User: The target is a Tubulin/FtsZ GTPase domain-containing protein from Aliarcobacter: MKKITIVGLGNMGLNFINSVNKDFKKNISDIEINSLLLIPKELDKDFIINNIQKNHQIFVVAGLGGSTSNALIELVDILKRIDINPNVIVLKPFAFEGKEKVELANSVIEKLNDSLNNLKIFDNNDIDSLGDKNLPMKEMFTLMDKNIFEFIIKKASM

The starting design is a 73-residue minibinder: MKVSGLELEKDGEDSYTLREYKEPDAEKYAKEAEFTLDEKGQAIFKRAPRTADGKELTEQEQEDFLIVINRIV

This is the structural model for those sequences.
């Protein structure tokens, strides 16, 4: 049986983990799925070390552009120091959030590409291509998260 | 693009307004919320969010709007 831990970082990570636990994982019976929420301002190396299961495939899910961006780099560094090579999944900010957030997100992606083999990038700007454009924004985010989860399950099953 | 139908404004150090437009090129917003961020970076409404014509959002609509807000802050 495949075993995975989904690490959610920040608000995007929390919302994603909630959707997984309440809905998405209920159709999955051949993969053991564990969840861990980390708060960007409260990253604790000892807590991470004690709660990460090294025999699991590790998937880190985070939105970029805000305070979570720098915390993600710190988290990856912590995991690599304990010999974990995580699968990192990031969500790029909307263009309307401003140049500063977009540039921070791009800078983090560049740094992660230099240090990781397993970086997957989703983009908020693609959200309208996921389904009916008349859906409420909350439902559009759910469609995005479902695509992210499907990627995780596919990657874990390889 | 529906996603370009969101407008985020910073009103102060920890004070924000998010406006949702019915469609990306609409001239008027459909609803807005004023909020602060708590210590964990999650949005807290300063007052009940409203439609452009002043109608308070229902409790379920407020919960849904918080989910949207917390994706972009």
């Amino acid at each position: 049986m495949k075993k995975i831990t989904i690490v959610g970082l920040g608000n995007m990570g929390l919302n994603f983990i909630n959707s997984v636990n309440k809905d998405f994982k209920k159709n999955i019976s051949d993969i053991e799925i564990n969840s861990l929420l980390l708060i960007p301002k409260e990253l604790d190396k000892d807590f991470i070390i004690n709660n990460i299961q090294k025999n699991h495939q590790i998937f880190v899910v985070a939105g970029l552009g805000g305070s979570t961006s720098n915390a993600l780099i710190e988290l990856v560094d912590i995991l690599k120091r304990i010999d974990i090579n995580p699968n990192v999944i990031v969500l790029k900010p909307f263009a309307f959030e401003g140049k500063e957030k977009v540039e921070l997100a791009n800078s983090v992606i560049e740094k992660l590409n230099d240090s990781l083999n397993n970086l997957k990038i989703f983009d908020n700007n693609d959200i309208d291509s996921l389904g009916d454009k008349n859906l409420p924004m909350k439902e559009m985010f759910t469609l995005m998260d479902k695509n992210i989860f499907e990627f995780i399950i596919k990657k874990a099953s390889m | 693009m529906k996603v370009s139908g969101l407008e985020l404004e910073k009103d102060g150090e920890d004070s924000y307004t998010l406006r949702e437009y019915k469609e990306p090129d609409a001239e008027k917003y459909a609803k807005e919320a004023e909020f602060t961020l708590d210590e964990k970076g999650q949005a807290i409404f300063k007052r009940a969010p409203r439609t452009a014509d002043g109608k308070e959002l229902t409790e379920q609509e407020q919960e849904d709007f918080l989910i949207v807000i917390n994706r972009i802050v």

Where do they meet?

Expert: The binder's helix lays Val68 against target Met137, Lys138 and Phe141, and Ile72 against target Phe94 and Phe96, while its Arg71 pairs with target Asp145. From the binder's first strand, Leu6 reaches target Phe96 and Met137. All structures and binding effects here are computed estimates, untested by experiment.

User: With the starting design as the reference, what does E39P do?

Expert: Predicted binding is essentially unchanged, so the reference stays. Glutamate and proline alike only graze target Lys41 from this binder loop, leaving little to gain or lose.

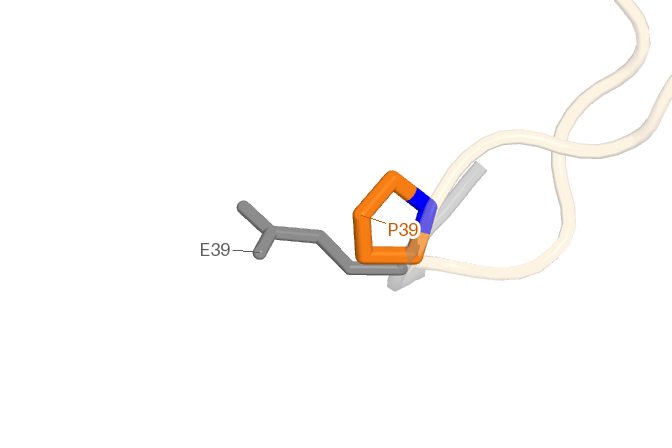
E39P, with no target residue near enough to draw; close-ups show old side chains in gray, new ones in orange and target residues in blue. Each close-up shows one of several predicted models, with close polar atoms joined by dashes; the description keeps to bonds found in a majority of the models.

User: What about K2N with R71F?

Expert: The pair is predicted to diminish binding and is dropped. Binder Lys2 only brushes target Asp128, whereas Arg71 rests against target Met12, Asn15 and Phe141 and forms a salt bridge with Asp145. Phenylalanine cannot keep that bridge, a plausible cost, but the mutant has no reliable placement to inspect.

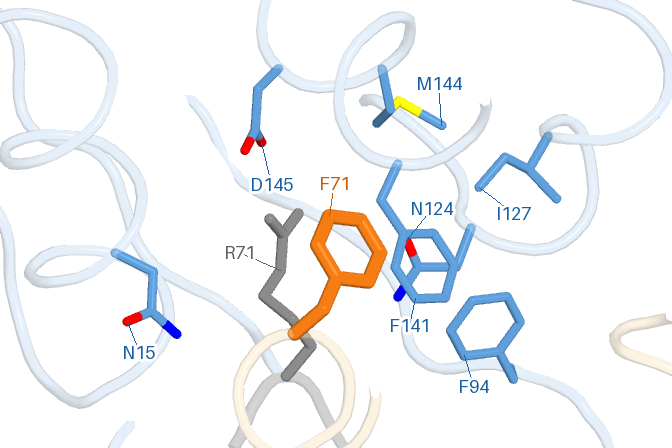
R71F among target residues including Asn15, Phe141 and Asp145.

User: And Q42G with V68Q?

Expert: By the model, this design is less likely to bind. Binder Gln42, on a strand, skims target Asn11 and Leu14. Val68 sits against target Met137 and Phe141, a greasy surface that may suit polar glutamine poorly, though the mutant's position is too uncertain to tell.

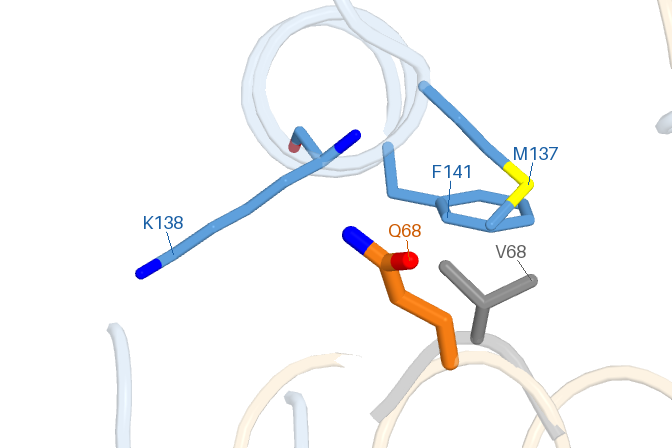
V68Q beside target Met137, Lys138 and Phe141.

User: How do E23N and R71H fare?

Expert: The modelled interface improves greatly, and this becomes the reference. In a binder loop, Glu23 has no steady partner, but Asn23 touches and hydrogen-bonds to target Asn134. His71 keeps arginine's packing and replaces the salt bridge with hydrogen bonds to target Asn15 and Asp145, so a compact polar ring seems to fit this partly polar site. Binder Leu6, Lys40 and Ile67 also gain contacts with target Phe141, Glu42 and Asn15, respectively. The credit cannot be divided between the mutations.

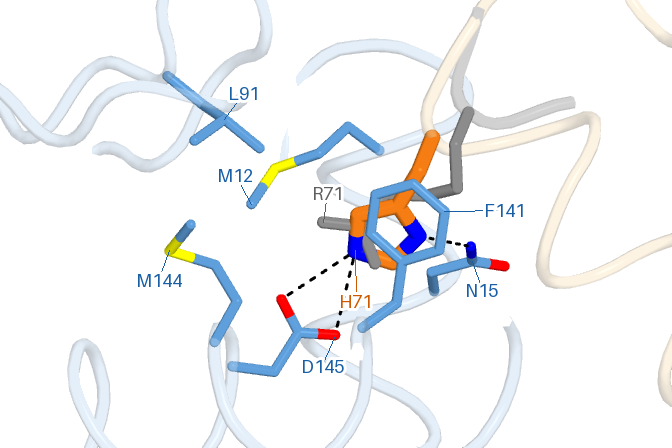
R71H with target Met12, Asn15, Phe141 and Asp145.

User: What happens with L8K and H71K?

Expert: Predicted binding diminishes sharply. On the binder's first strand, Lys8 keeps leucine's contact with target Phe96 but brings positive charge near target Lys101. Lys71 bridges to target Asp145 yet loses histidine's contacts with Met12 and Asn15. Repulsion and lost packing may both contribute.

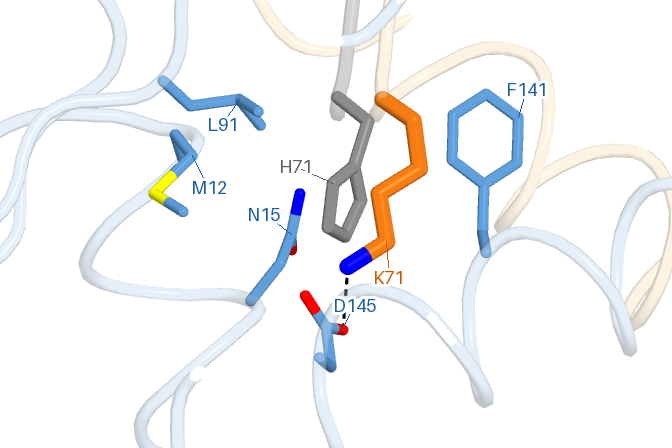
H71K with target Met12, Asn15, Phe141 and Asp145.

User: What about S4K with N70E?

Expert: The modelled interface deteriorates. In a binder loop, Lys4 trades serine's hydrogen bond to target Asp128 for a salt bridge and touches Phe94. On the helix, Glu70 still hydrogen-bonds to target Asn15 but loses asparagine's backbone bond with Met12. Binder Leu6 and Leu8 also lose contacts with target phenylalanines, and these losses may outweigh the new charge pairing.

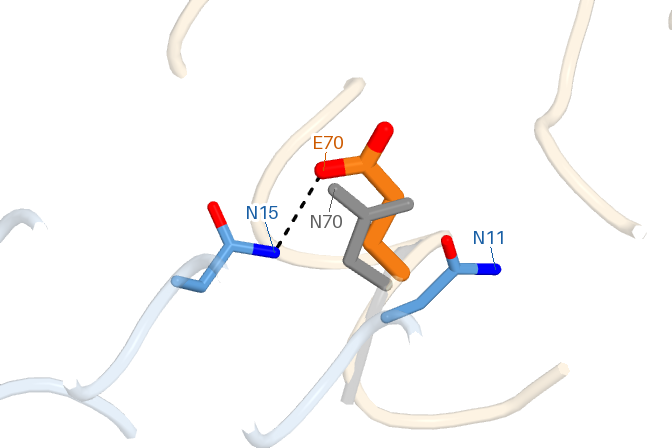
N70E beside target Asn11 and Asn15.

User: And L8Y with I72K?

Expert: The model makes binding far less likely. Binder Tyr8 meets target Phe96 as leucine does. Ile72 lies against target Phe94, Phe96 and Glu97; lysine gains a salt bridge to Glu97 but leaves Phe94 and approaches the like-charged target Lys101. Binder Asn70 and His71 lose contacts with target Met12, suggesting a less well seated helix.

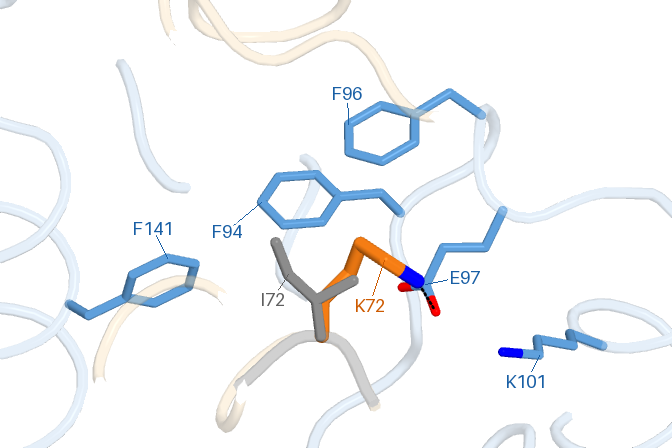
I72K near target Phe94, Phe96, Glu97 and Lys101.

User: What do Q42M and I72N do?

Expert: They are predicted to diminish binding. Binder Met42 stays peripheral, skimming target Asn11 and Leu14. Asn72 keeps only target Phe94 of isoleucine's partners, and binder Leu6 loses that same ring. A small amide probably covers this aromatic patch poorly.

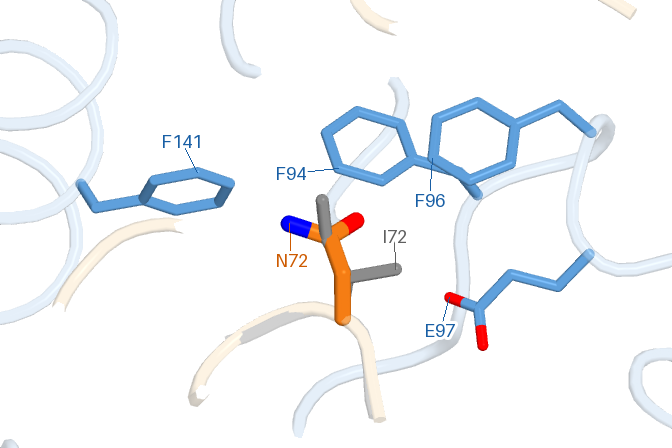
I72N near target Phe94, Phe96 and Glu97.

User: How about V3A with Q42R?

Expert: The modelled interface improves, and both mutations join the reference. Binder Ala3, in a loop, touches target Phe96 as valine does, and Arg42, like glutamine, hardly reaches target Asn11. Binder Ile72 even loses its contact with Phe96, so the contacts do not explain the gain.

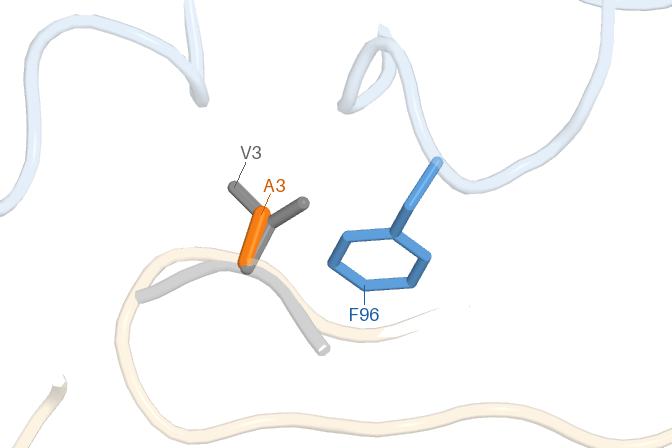
V3A beside target Phe96.

User: What comes of N23L and K40T?

Expert: Binding becomes much less likely, by the model, which cannot place the mutant with confidence. In the reference, these binder loops supply Asn23's hydrogen bond to target Asn134 and Lys40's salt bridge to target Glu42. Leucine's side chain cannot hydrogen-bond and threonine is uncharged, so either loss could matter.

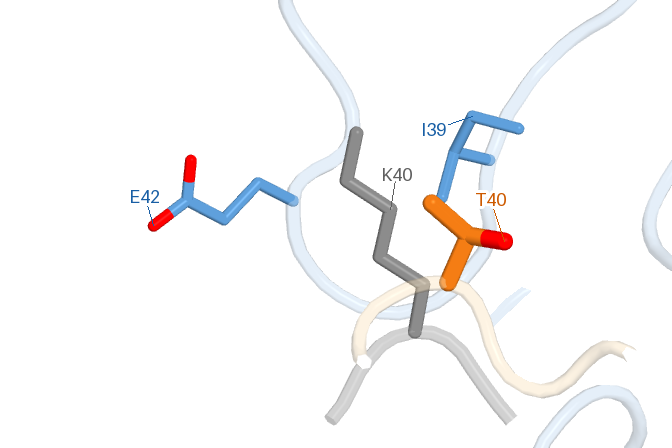
K40T beside target Ile39 and Glu42.

User: And S4K with E20V?

Expert: This pair is predicted to diminish binding greatly. Binder Ser4 hydrogen-bonds to target Asp128, while Glu20, on the second strand, lies against target Met137 and hydrogen-bonds to its backbone. Valine's side chain cannot make that bond, but there is no dependable mutant structure to show the new contacts.

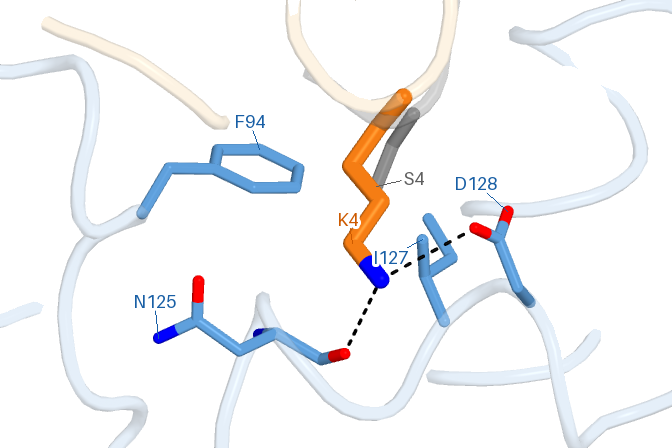
S4K with target Phe94, Asn125, Ile127 and Asp128.

User: What does R42K do alone?

Expert: The modelled interface holds about level, and the reference keeps Arg42. Both side chains are positive and merely brush target Asn11, consistent with a position at the rim.

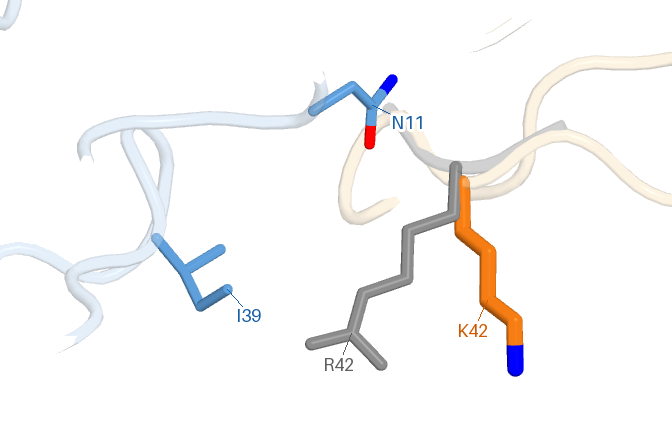
R42K near target Asn11 and Ile39.

User: What about N70T?

Expert: The modelled interface deteriorates severely. Binder Asn70 nestles against target Asn11 and Asn15, hydrogen-bonds to Asn15 and shares a backbone bond with Met12. Threonine retains only the Asn11 contact. Binder Ile67, His71 and Lys40 also lose interactions with target Asn15, Met12 and Glu42, respectively. This single mutation shows that the position matters, perhaps because the shorter, branched threonine cannot reproduce the amide's bonding and shifts the helix.

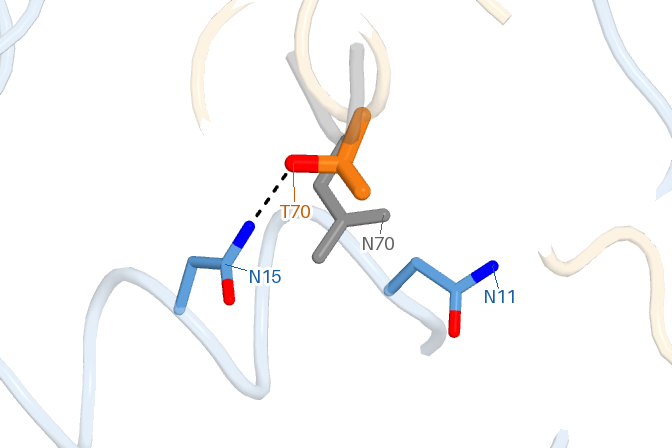
N70T beside target Asn11 and Asn15.

User: How do L8R and D64S fare?

Expert: The design is less likely to bind, by the model. Binder Arg8 keeps target Phe96 and adds a salt bridge and hydrogen bond to Glu97, but sits near positive Lys101. On the binder's helix, Ser64 scarcely reaches target Lys138, which aspartate rests against. Repulsion or that weakened contact may outweigh the new bonds.

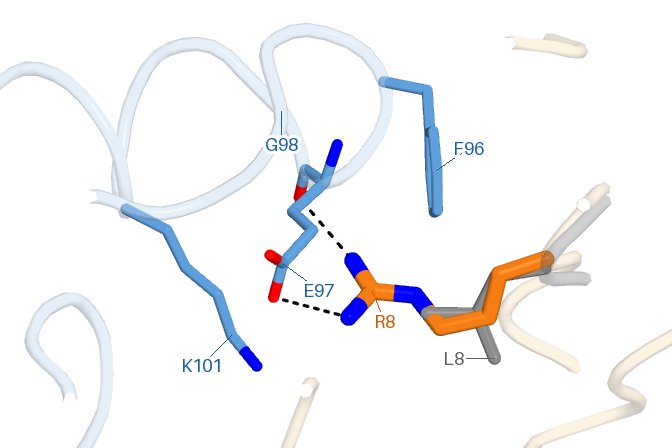
L8R with target Phe96, Glu97 and Lys101.

User: And E20V by itself?

Expert: It is predicted to diminish binding. Valine gives up both the packing and the backbone hydrogen bond at target Met137, and binder Asn23 no longer nestles against target Asn134. Glutamate's reach and polar tip appear useful. The drop is smaller than in the round combining it with S4K, suggesting that Lys4 adds harm there.

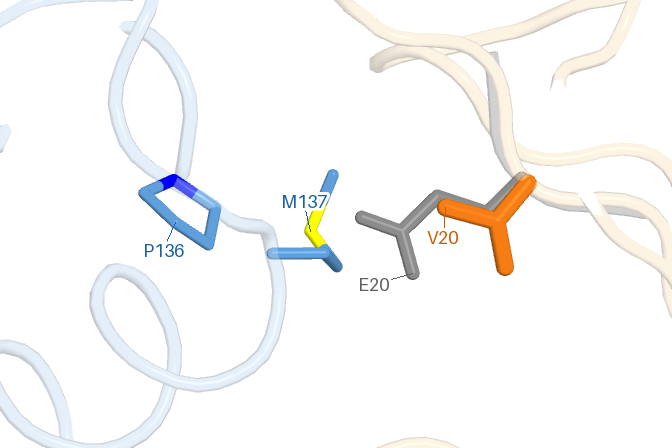
E20V beside target Pro136 and Met137.

User: What does S4H do?

Expert: It is predicted to boost binding and enters the reference. Binder His4 keeps serine's hydrogen bond to target Asp128 and adds packing against Phe94, Phe96, Asn125, Ile127 and Asp128, although binder Met1 loses target Phe96. The ring seems to fill space that serine leaves empty while preserving the polar link.

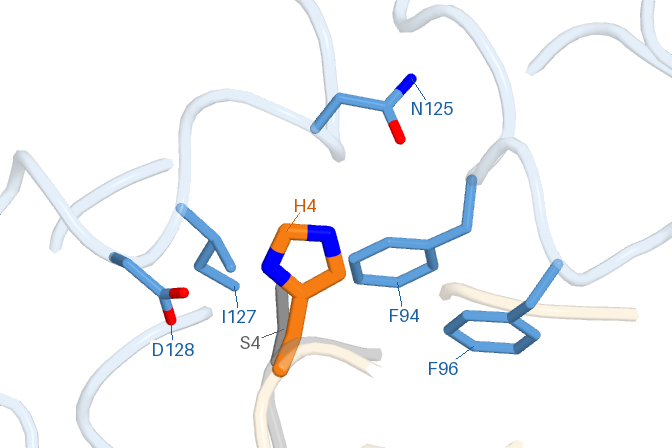
S4H among target Phe94, Phe96, Asn125, Ile127 and Asp128.

User: What about D64Y with I72V?

Expert: The modelled interface deteriorates markedly. Binder Tyr64 still meets target Lys138, and Val72 keeps target Phe94 and Glu97 while adding Phe96, so the contacts offer no clear explanation. Removing a negative charge near Lys138 or shrinking the hydrophobic side chain might be responsible.

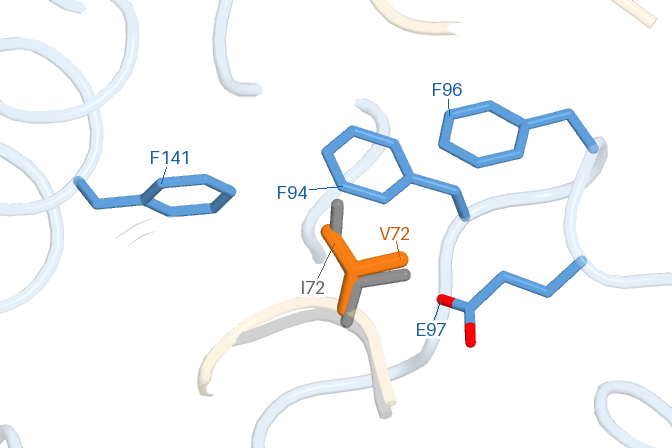
I72V near target Phe94, Phe96 and Glu97.

User: And L6V with E20V?

Expert: By the model, binding is far less likely. Binder Val6 keeps target Phe96 and Met137 but lacks leucine's contact with Phe94. Val20 again loses target Met137, and binder Asn23 loses its hydrogen bond to target Asn134. Shortening Leu6 probably adds to the cost of E20V, though it is never tried alone.

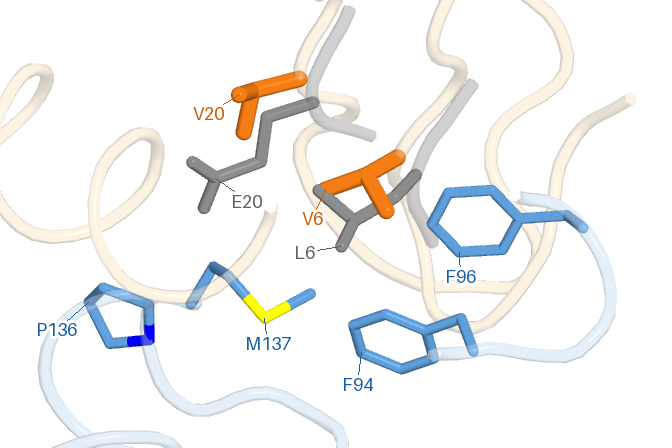
L6V and E20V with target Phe94, Phe96, Pro136 and Met137.

User: Which design comes out best, and what does this target want?

Expert: The best carries V3A, S4H, E23N, Q42R and R71H, and is predicted to be far more likely to bind than the start: MKAHGLELEKDGEDSYTLREYKNPDAEKYAKEAEFTLDEKGRAIFKRAPRTADGKELTEQEQEDFLIVINHIV

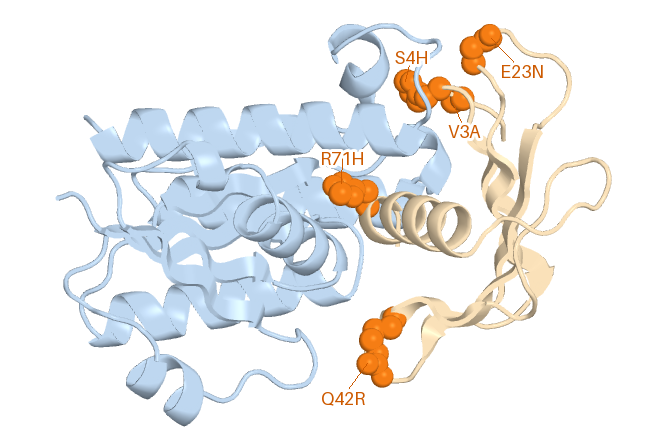
The final complex, with the target in pale blue, the binder in pale orange and side chains that differ from the start as orange spheres.

The predictions favor a hydrophobic center, with binder Leu6, Leu8, Val68 and Ile72 covering target Phe94, Phe96, Met137 and Phe141. Beside it, they favor side chains that both pack and hydrogen-bond: binder His4 at target Asp128, Asn70 at target Asn15, and His71 at target Asn15 and Asp145. Polar contacts complete the site, with binder Glu20, Asn23, Lys40 and Asp64 meeting target Met137, Asn134, Glu42 and Lys138, respectively. Single mutations support His4, Glu20 and Asn70; the rest is inferred from paired changes.

The predictions argue against threonine at binder position 70 and valine at 20 and, less certainly, against positive charge at 8 or 72 near target Lys101, lysine at 4, and polar or shorter side chains in the center. Binder position 39 tolerates proline, and 42 either arginine or lysine. A new salt bridge appears to be a poor trade when it costs packing or brings like charges together.